# Reading an antibody interface with a DUF4312 protein

A tyrosine, its aromatic ring flanked in sequence by two acidic residues, marks a strand of the DUF4312 family protein from Erysipelotrichaceae. That strand, its neighbouring strands and a nearby helix form the target site for an antibody Fv. Every structure and outcome here is computed, and none has been measured in a laboratory.

Target sequence: MEDRELLQEKDYEISIQSSGKSREEVYQNLFKQLRNDIHSHIEGYLVEMHVESMRLVHEEIEKFTKKFLFFFLPVEHTRFTATAVFRVRVVEILKERDN

Starting design: VH: QVQLVQSGAEVKKPGSSVKVSCKASGGTFGSYLIGWVRQAPGQGLEWVGSVTMSNGITNYARKFQGRVTITADKSSNIAYMELTSLRFEDTAVYYCARTSLIIPLNDPNYNADERYVWGQGTTVTVSS VL: QSALTQPPSASGSPGQSVTISCTGTYNNIGRNDYISWYQQHAGKVPKLMIFEVSKRMSGVPDRFSGSKSGNTASLTVSGLQAEDEADYYCSSSDKSRPTTVFGGGTKLTVL

Predicted structure:
């Protein structure tokens, strides 16, 4: 078998939407989801991931009242939702497959 | 070689509910959107709603708001669409469709066919 | 009441060109490039032909082309063949929400 370069570098654009109770939580969830989605998508072994850009393309603040069981006053809750488009550079090692 | 396999045909009475499943085989559900589209006999395509598989966030067409629930089971790679309070006009073929939210920017070998995949359809008939 | 307006029918003779329009708004067509075209033969599952305004799916002949001008997207089928007789649907997707809307469909007849 002839030797082969197994290290590959790929660029991706990824849209990630997430929500949370604060902007901080939303951003934490966006980055967490970004890592999970990249890891799930690639076929090889992830060596490194570099975030080249992050663009916030949608942000929404929703206020609503949760149902209450024991209190006479409803509790107001806030949900932050954001969509960000990431550009990432991924370095991976190809698995042993016919590539 | 991702395929979407949907559950089988259903015959339902008015006022009941139906739950259609959509399973990916040959791939993963990472950053994918599962959309649901229906087509009544002799009619056009109508978007029902979608779910983002990675986090369960949904969007519904206003026409179906309050009657449809779309869910995702990320661990099993299955999406579900449940439509309640069925009416005769809900008789249709229901399709699921997968769209990748990850776009390779410099991969000339990228196969766009894997980015856009449709299920075979599930016929739901509402009759008394 | 489709969000995108298509002519209900179109026709042409073999070898001719036919263009199918898909008109929407600035938001769903004018500034949005996630516009697709589907072909559906009678009794079959819709087949994605064109995505992102003008990009062809693998295996789609060069005679299918897509374009956009203003708030109108267009599918052009040149060198018409009998097998091109089908229903054609445009769609527009907003990936930031995400949502999708379809045109009402156009029945293409090859004379």

Numbering runs sequentially along each chain, not by an antibody scheme. Binder residues are marked heavy or light.

In the starting model, CDR-H3 runs alongside the target strand, with heavy Leu101, Ile103 and Leu105 hydrogen bonding backbone to backbone with target Ser15, Glu13 and Asp11, respectively. Each variant is compared with the working design, the best so far.

## 1. Heavy Ser54→Glu

What does an acidic side chain do at this CDR-H2 position?

Prediction: The variant underperforms in silico and is dropped. Serine only grazes target Gln33 and Asp37 on the helix. The longer glutamate rests against Gln33 but brings its negative charge close to Asp37, so repulsion probably outweighs the added packing.

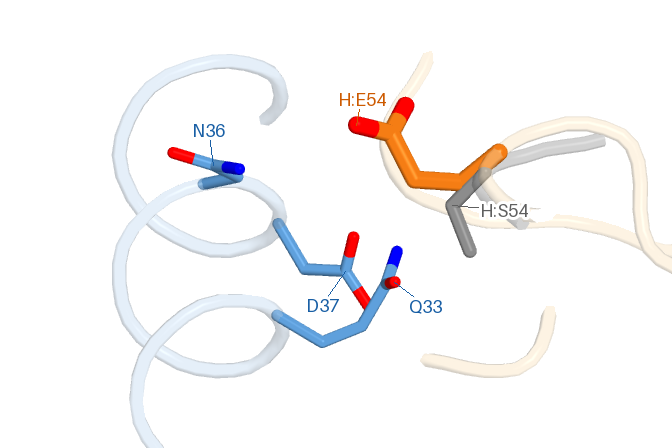
Heavy Ser54→Glu, with the old side chain gray, the new one orange, and target Gln33, Asn36 and Asp37 blue. The close-ups each come from a single predicted structure, whose polar contacts are dashed; the text follows the consensus of the predictions, so the two can differ.

## 2. Heavy Leu105→Asp

How does aspartate compare with leucine in CDR-H3?

Prediction: It underperforms by a wide margin in silico, so leucine stays. Besides its backbone bond, leucine nestles against target Asp11, Tyr12, Glu13 and Arg87. With aspartate, the binder cannot be placed reliably. Lost nonpolar packing and a negative charge near two target acids are both plausible causes.

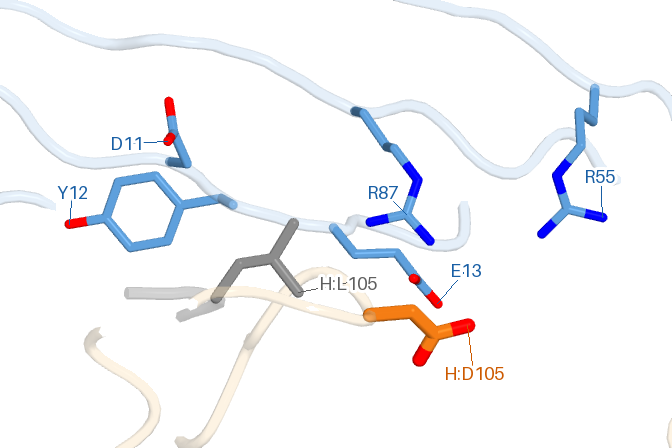
Heavy Leu105→Asp, overlaid on the working design's pose, with target Asp11, Tyr12, Glu13, Arg55 and Arg87.

## 3. Heavy Thr28→Tyr

What follows from placing an aromatic ring here in CDR-H1?

Prediction: The two designs are about level in silico, and threonine is kept. Threonine has no lasting target contact, whereas tyrosine leans on target His41 and hydrogen bonds to it. Light Lys95 also gains a salt bridge to target Glu13. The contacts do not explain why these additions bring no advantage.

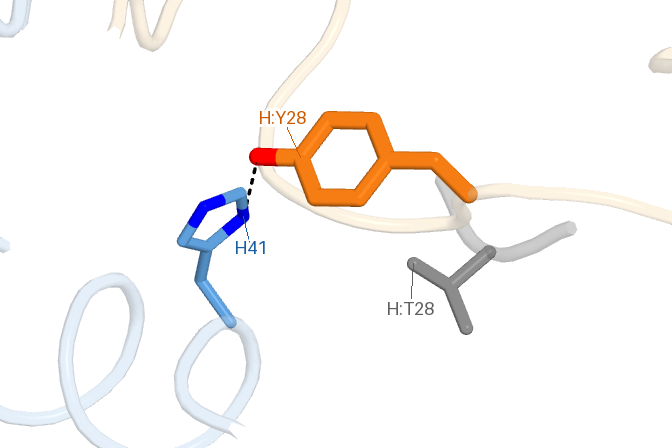
Heavy Thr28→Tyr beside target His41, with the earlier binder overlaid on the variant's pose.

## 4. Heavy Pro104→Ala

How does the design respond when this CDR-H3 proline becomes alanine?

Prediction: It underperforms in silico, and the change is discarded. Both residues touch target Tyr12, and heavy Asn106 even gains contact with target Lys10. Proline's ring restricts the backbone, so it may hold the loop in a shape suited to pairing with the target strand.

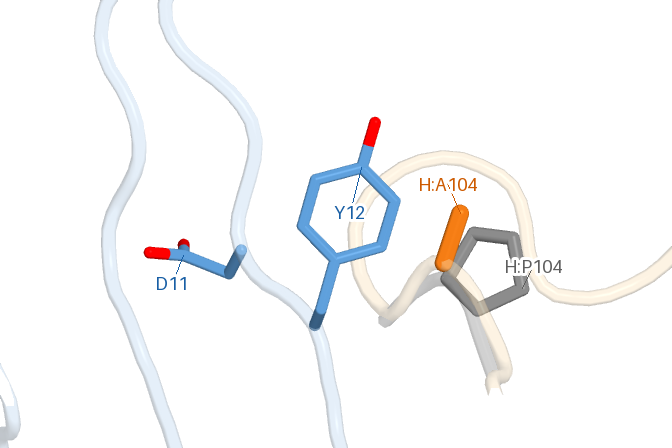
Heavy Pro104→Ala with target Asp11 and Tyr12.

## 5. Light Arg97→Lys

Does it matter which positive side chain occupies this CDR-L3 position?

Prediction: Lysine roughly matches arginine in silico, leaving the working design as it is. The hydrogen bond from this residue's backbone to target Gln17 survives, while its packing against target His58 disappears. That packing appears to contribute little.

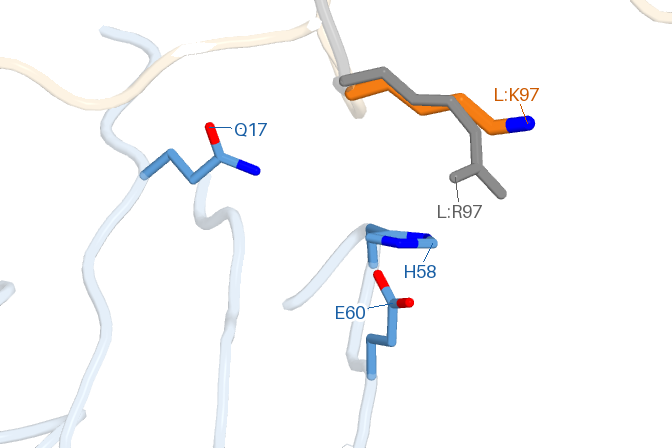
Light Arg97→Lys with target Gln17, His58 and Glu60.

## 6. Heavy Phe29→Ser

What happens when a small polar residue replaces this CDR-H1 phenylalanine?

Prediction: The variant outperforms in silico and becomes the working design. Phenylalanine makes no consistent target contact, but serine settles against target His41. Meanwhile, heavy Ile102 loses contact with target Asp37. A phenylalanine here usually points into the antibody's own fold, so removing it may let the loop shift toward the helix.

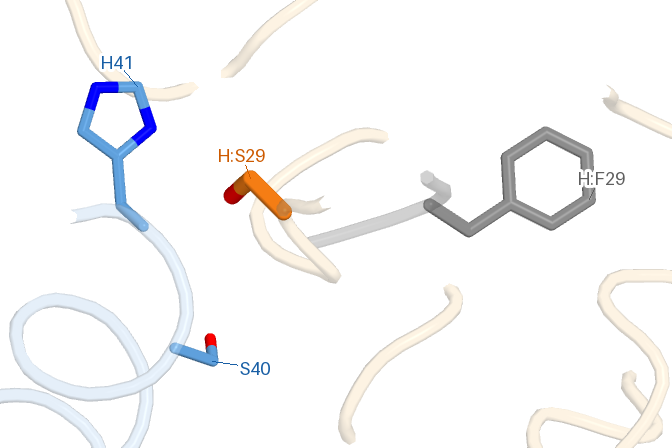
Heavy Phe29→Ser near target Ser40 and His41, with the earlier binder overlaid on the variant's pose.

## 7. Heavy Ile57→Asn

How does an amide fare in place of this CDR-H2 hydrocarbon side chain?

Prediction: Asparagine underperforms in silico and is not adopted. Isoleucine lies against target Gln17 and Ser18, and asparagine exchanges that packing for a hydrogen bond to the Gln17 backbone. A polar group must shed water to form such a bond, which may make this a poor trade.

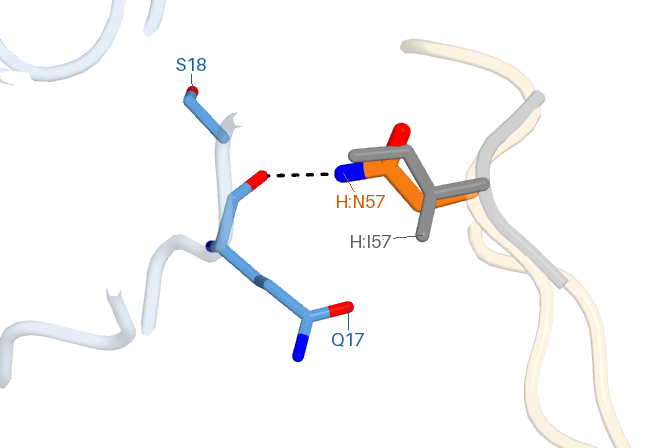
Heavy Ile57→Asn with target Gln17 and Ser18.

## 8. Heavy Leu105→Gly

What if this CDR-H3 position has no side chain?

Prediction: In silico, glycine underperforms severely, and leucine remains. Leucine's contacts with target Asp11, Tyr12, Glu13 and Arg87 give way to a complex with no dependable arrangement. Glycine adds no charge, so repulsion alone cannot explain both replacements. Their shared loss of leucine's packing is the likelier cause, perhaps compounded here by flexibility.

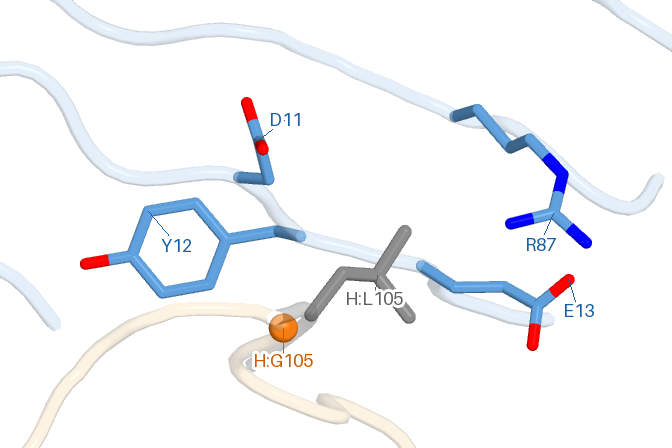
Heavy Leu105→Gly with target Asp11, Tyr12, Glu13 and Arg87.

## 9. Heavy Ile102→Ala

What comes of shortening this CDR-H3 side chain to a methyl group?

Prediction: The variant greatly underperforms in silico and is set aside. Isoleucine spans target Tyr12 and Ile14 on the strand and His41 on the helix. With alanine, the binder's placement becomes uncertain, suggesting that this largely nonpolar patch needs more bulk to fill it.

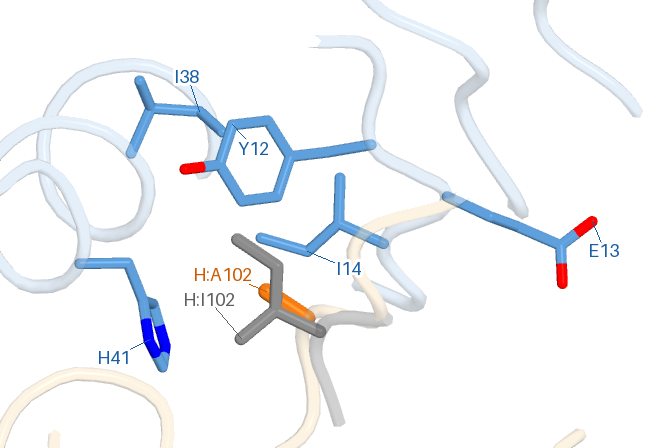
Heavy Ile102→Ala with target Tyr12, Glu13, Ile14, Ile38 and His41.

## 10. Light Pro98→Phe

How does phenylalanine compare with proline in CDR-L3?

Prediction: Phenylalanine outperforms in silico and joins heavy Ser29 in the working design. Proline only brushes target Gln17, while the aromatic ring covers target Ser15, Ile16, Gln17 and Thr83. Light Arg97 loses its backbone hydrogen bond to target Gln17, but broader packing across the strands seems to more than compensate.

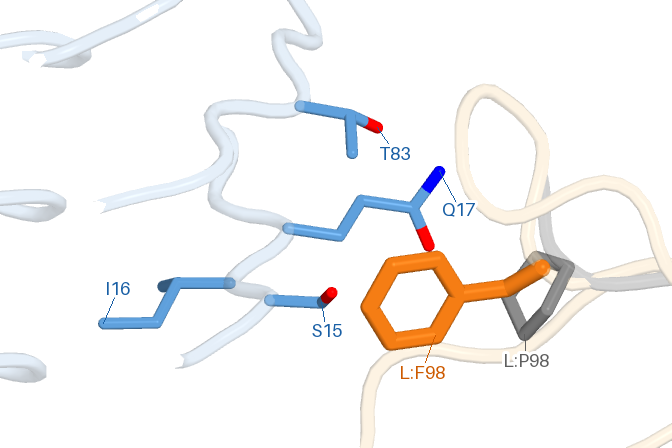
Light Pro98→Phe with target Ser15, Ile16, Gln17 and Thr83.

## 11. Light Asn28→Asp

What is the effect of turning this CDR-L1 amide into an acid?

Prediction: Performance is essentially unchanged in silico, so asparagine stays. Neither residue keeps in touch with the target, which probably explains why the charge is tolerated. Elsewhere, light Phe98 loses contact with target Ile16 at no evident cost.

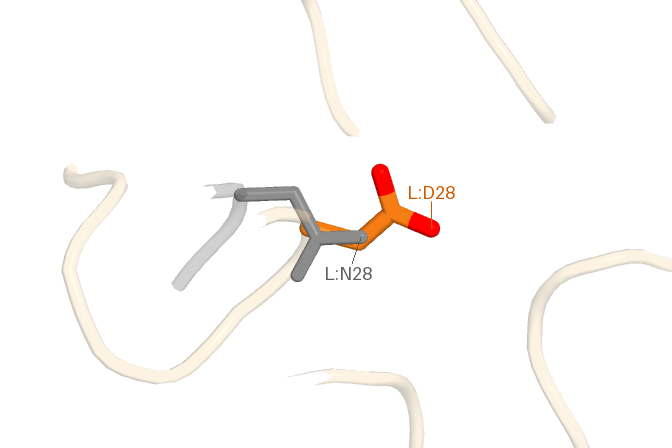
Light Asn28→Asp, with no target residue close enough to draw.

## 12. Heavy Glu114→Asp

Does the length of this acidic CDR-H3 side chain matter?

Prediction: The variant runs about even with the working design in silico and is not carried forward. Neither acid engages the target steadily, and the change preserves the charge, so the interface presumably feels little difference.

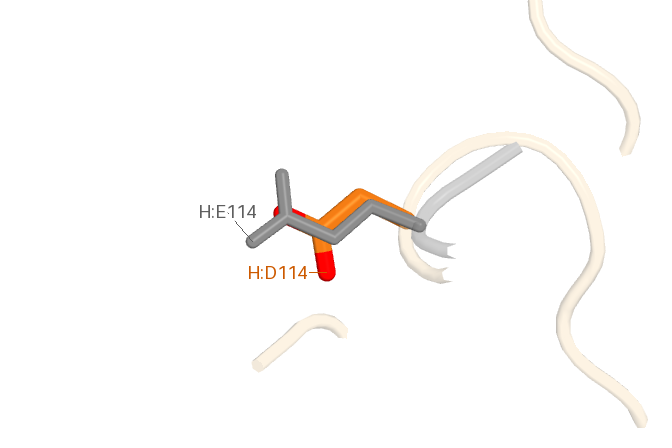
Heavy Glu114→Asp, with no target residue within drawing range.

## 13. Heavy Leu101→Val

How does a shorter branched side chain fare at this point in CDR-H3?

Prediction: Valine underperforms in silico, so leucine is retained. Both form the backbone hydrogen bond with target Ser15, and the contacts leave the difference unexplained. Valine branches closer to the backbone and might alter how the loop packs internally.

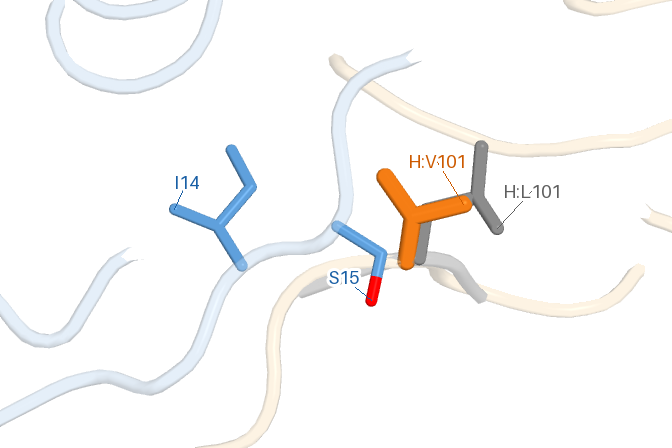
Heavy Leu101→Val with target Ile14 and Ser15.

## 14. Heavy Pro104→Val

What does valine do in place of this CDR-H3 proline?

Prediction: This variant underperforms in silico, and proline keeps its place. Valine still meets target Tyr12, as proline and alanine do. Since neither the smaller nor the bulkier replacement matches proline, its ring shape or backbone constraint probably matters more than simply touching the tyrosine.

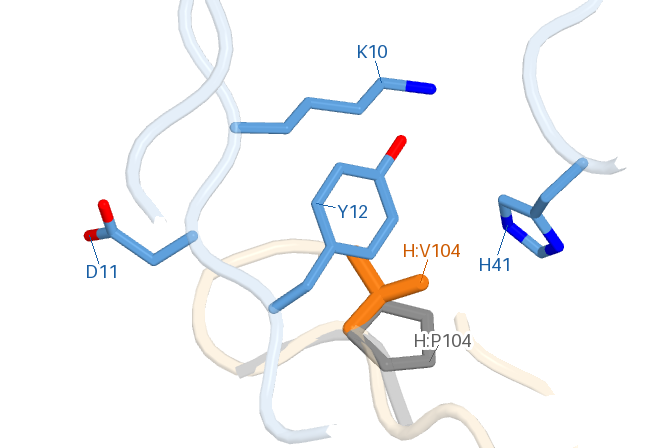
Heavy Pro104→Val with target Lys10, Asp11, Tyr12 and His41.

## 15. Light Thr100→Ser

What results from removing a methyl group here in CDR-L3?

Prediction: Serine performs much like threonine in silico, and the working design stands. Neither has a persistent target contact, so the methyl group seems unimportant to the interface.

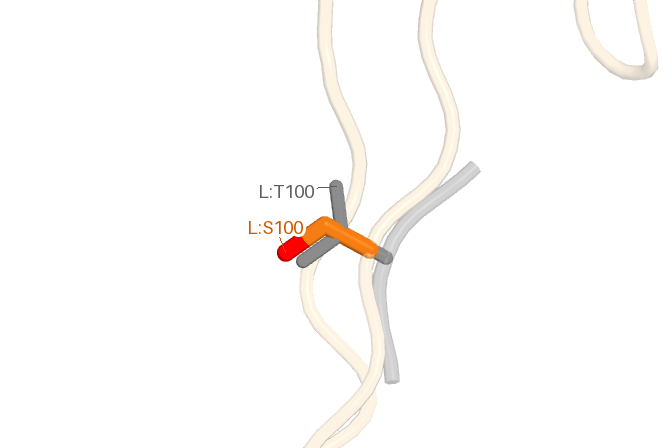
Light Thr100→Ser, with no target residue near enough to show.

## The resulting design

The best design overall carries heavy Phe29→Ser + light Pro98→Phe. It far outperforms the starting design in silico, although confidence in its predicted interface is moderate.

Final sequence: VH: QVQLVQSGAEVKKPGSSVKVSCKASGGTSGSYLIGWVRQAPGQGLEWVGSVTMSNGITNYARKFQGRVTITADKSSNIAYMELTSLRFEDTAVYYCARTSLIIPLNDPNYNADERYVWGQGTTVTVSS VL: QSALTQPPSASGSPGQSVTISCTGTYNNIGRNDYISWYQQHAGKVPKLMIFEVSKRMSGVPDRFSGSKSGNTASLTVSGLQAEDEADYYCSSSDKSRFTTVFGGGTKLTVL

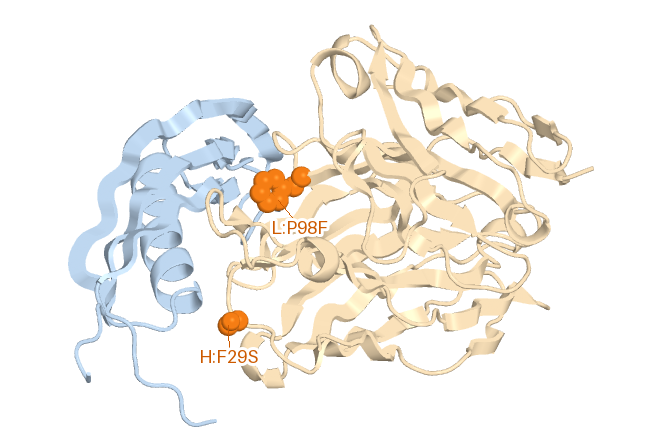
The whole final complex, with the target pale blue, the binder pale orange, and the side chains changed by heavy Phe29→Ser + light Pro98→Phe as orange spheres.

## What this target wants from a binder

The predictions favor a CDR-H3 that pairs its backbone with the target strand from Asp11 to Ser15 and surrounds target Tyr12 with nonpolar side chains. Heavy Ile102 and Leu105 are the most sensitive positions tested, and both appear to need hydrophobic bulk. Heavy Pro104 and Leu101 are also preferred over the replacements tried, possibly because they shape the loop.

Around that core, the models favor nonpolar packing from heavy Ile57 against target Gln17 and Ser18, an aromatic ring at light 98 across the strands, and a small serine at heavy 29 beside target His41. Polar contacts complete the modelled interface, including heavy Ser31 with target Asp37 and light Tyr34 and Lys95 with target Glu13, though no variant changes those residues.

The predictions argue against shrinking the core CDR-H3 side chains, replacing heavy Pro104, trading heavy Ile57's packing for a hydrogen bond, or placing an acid beside target Asp37.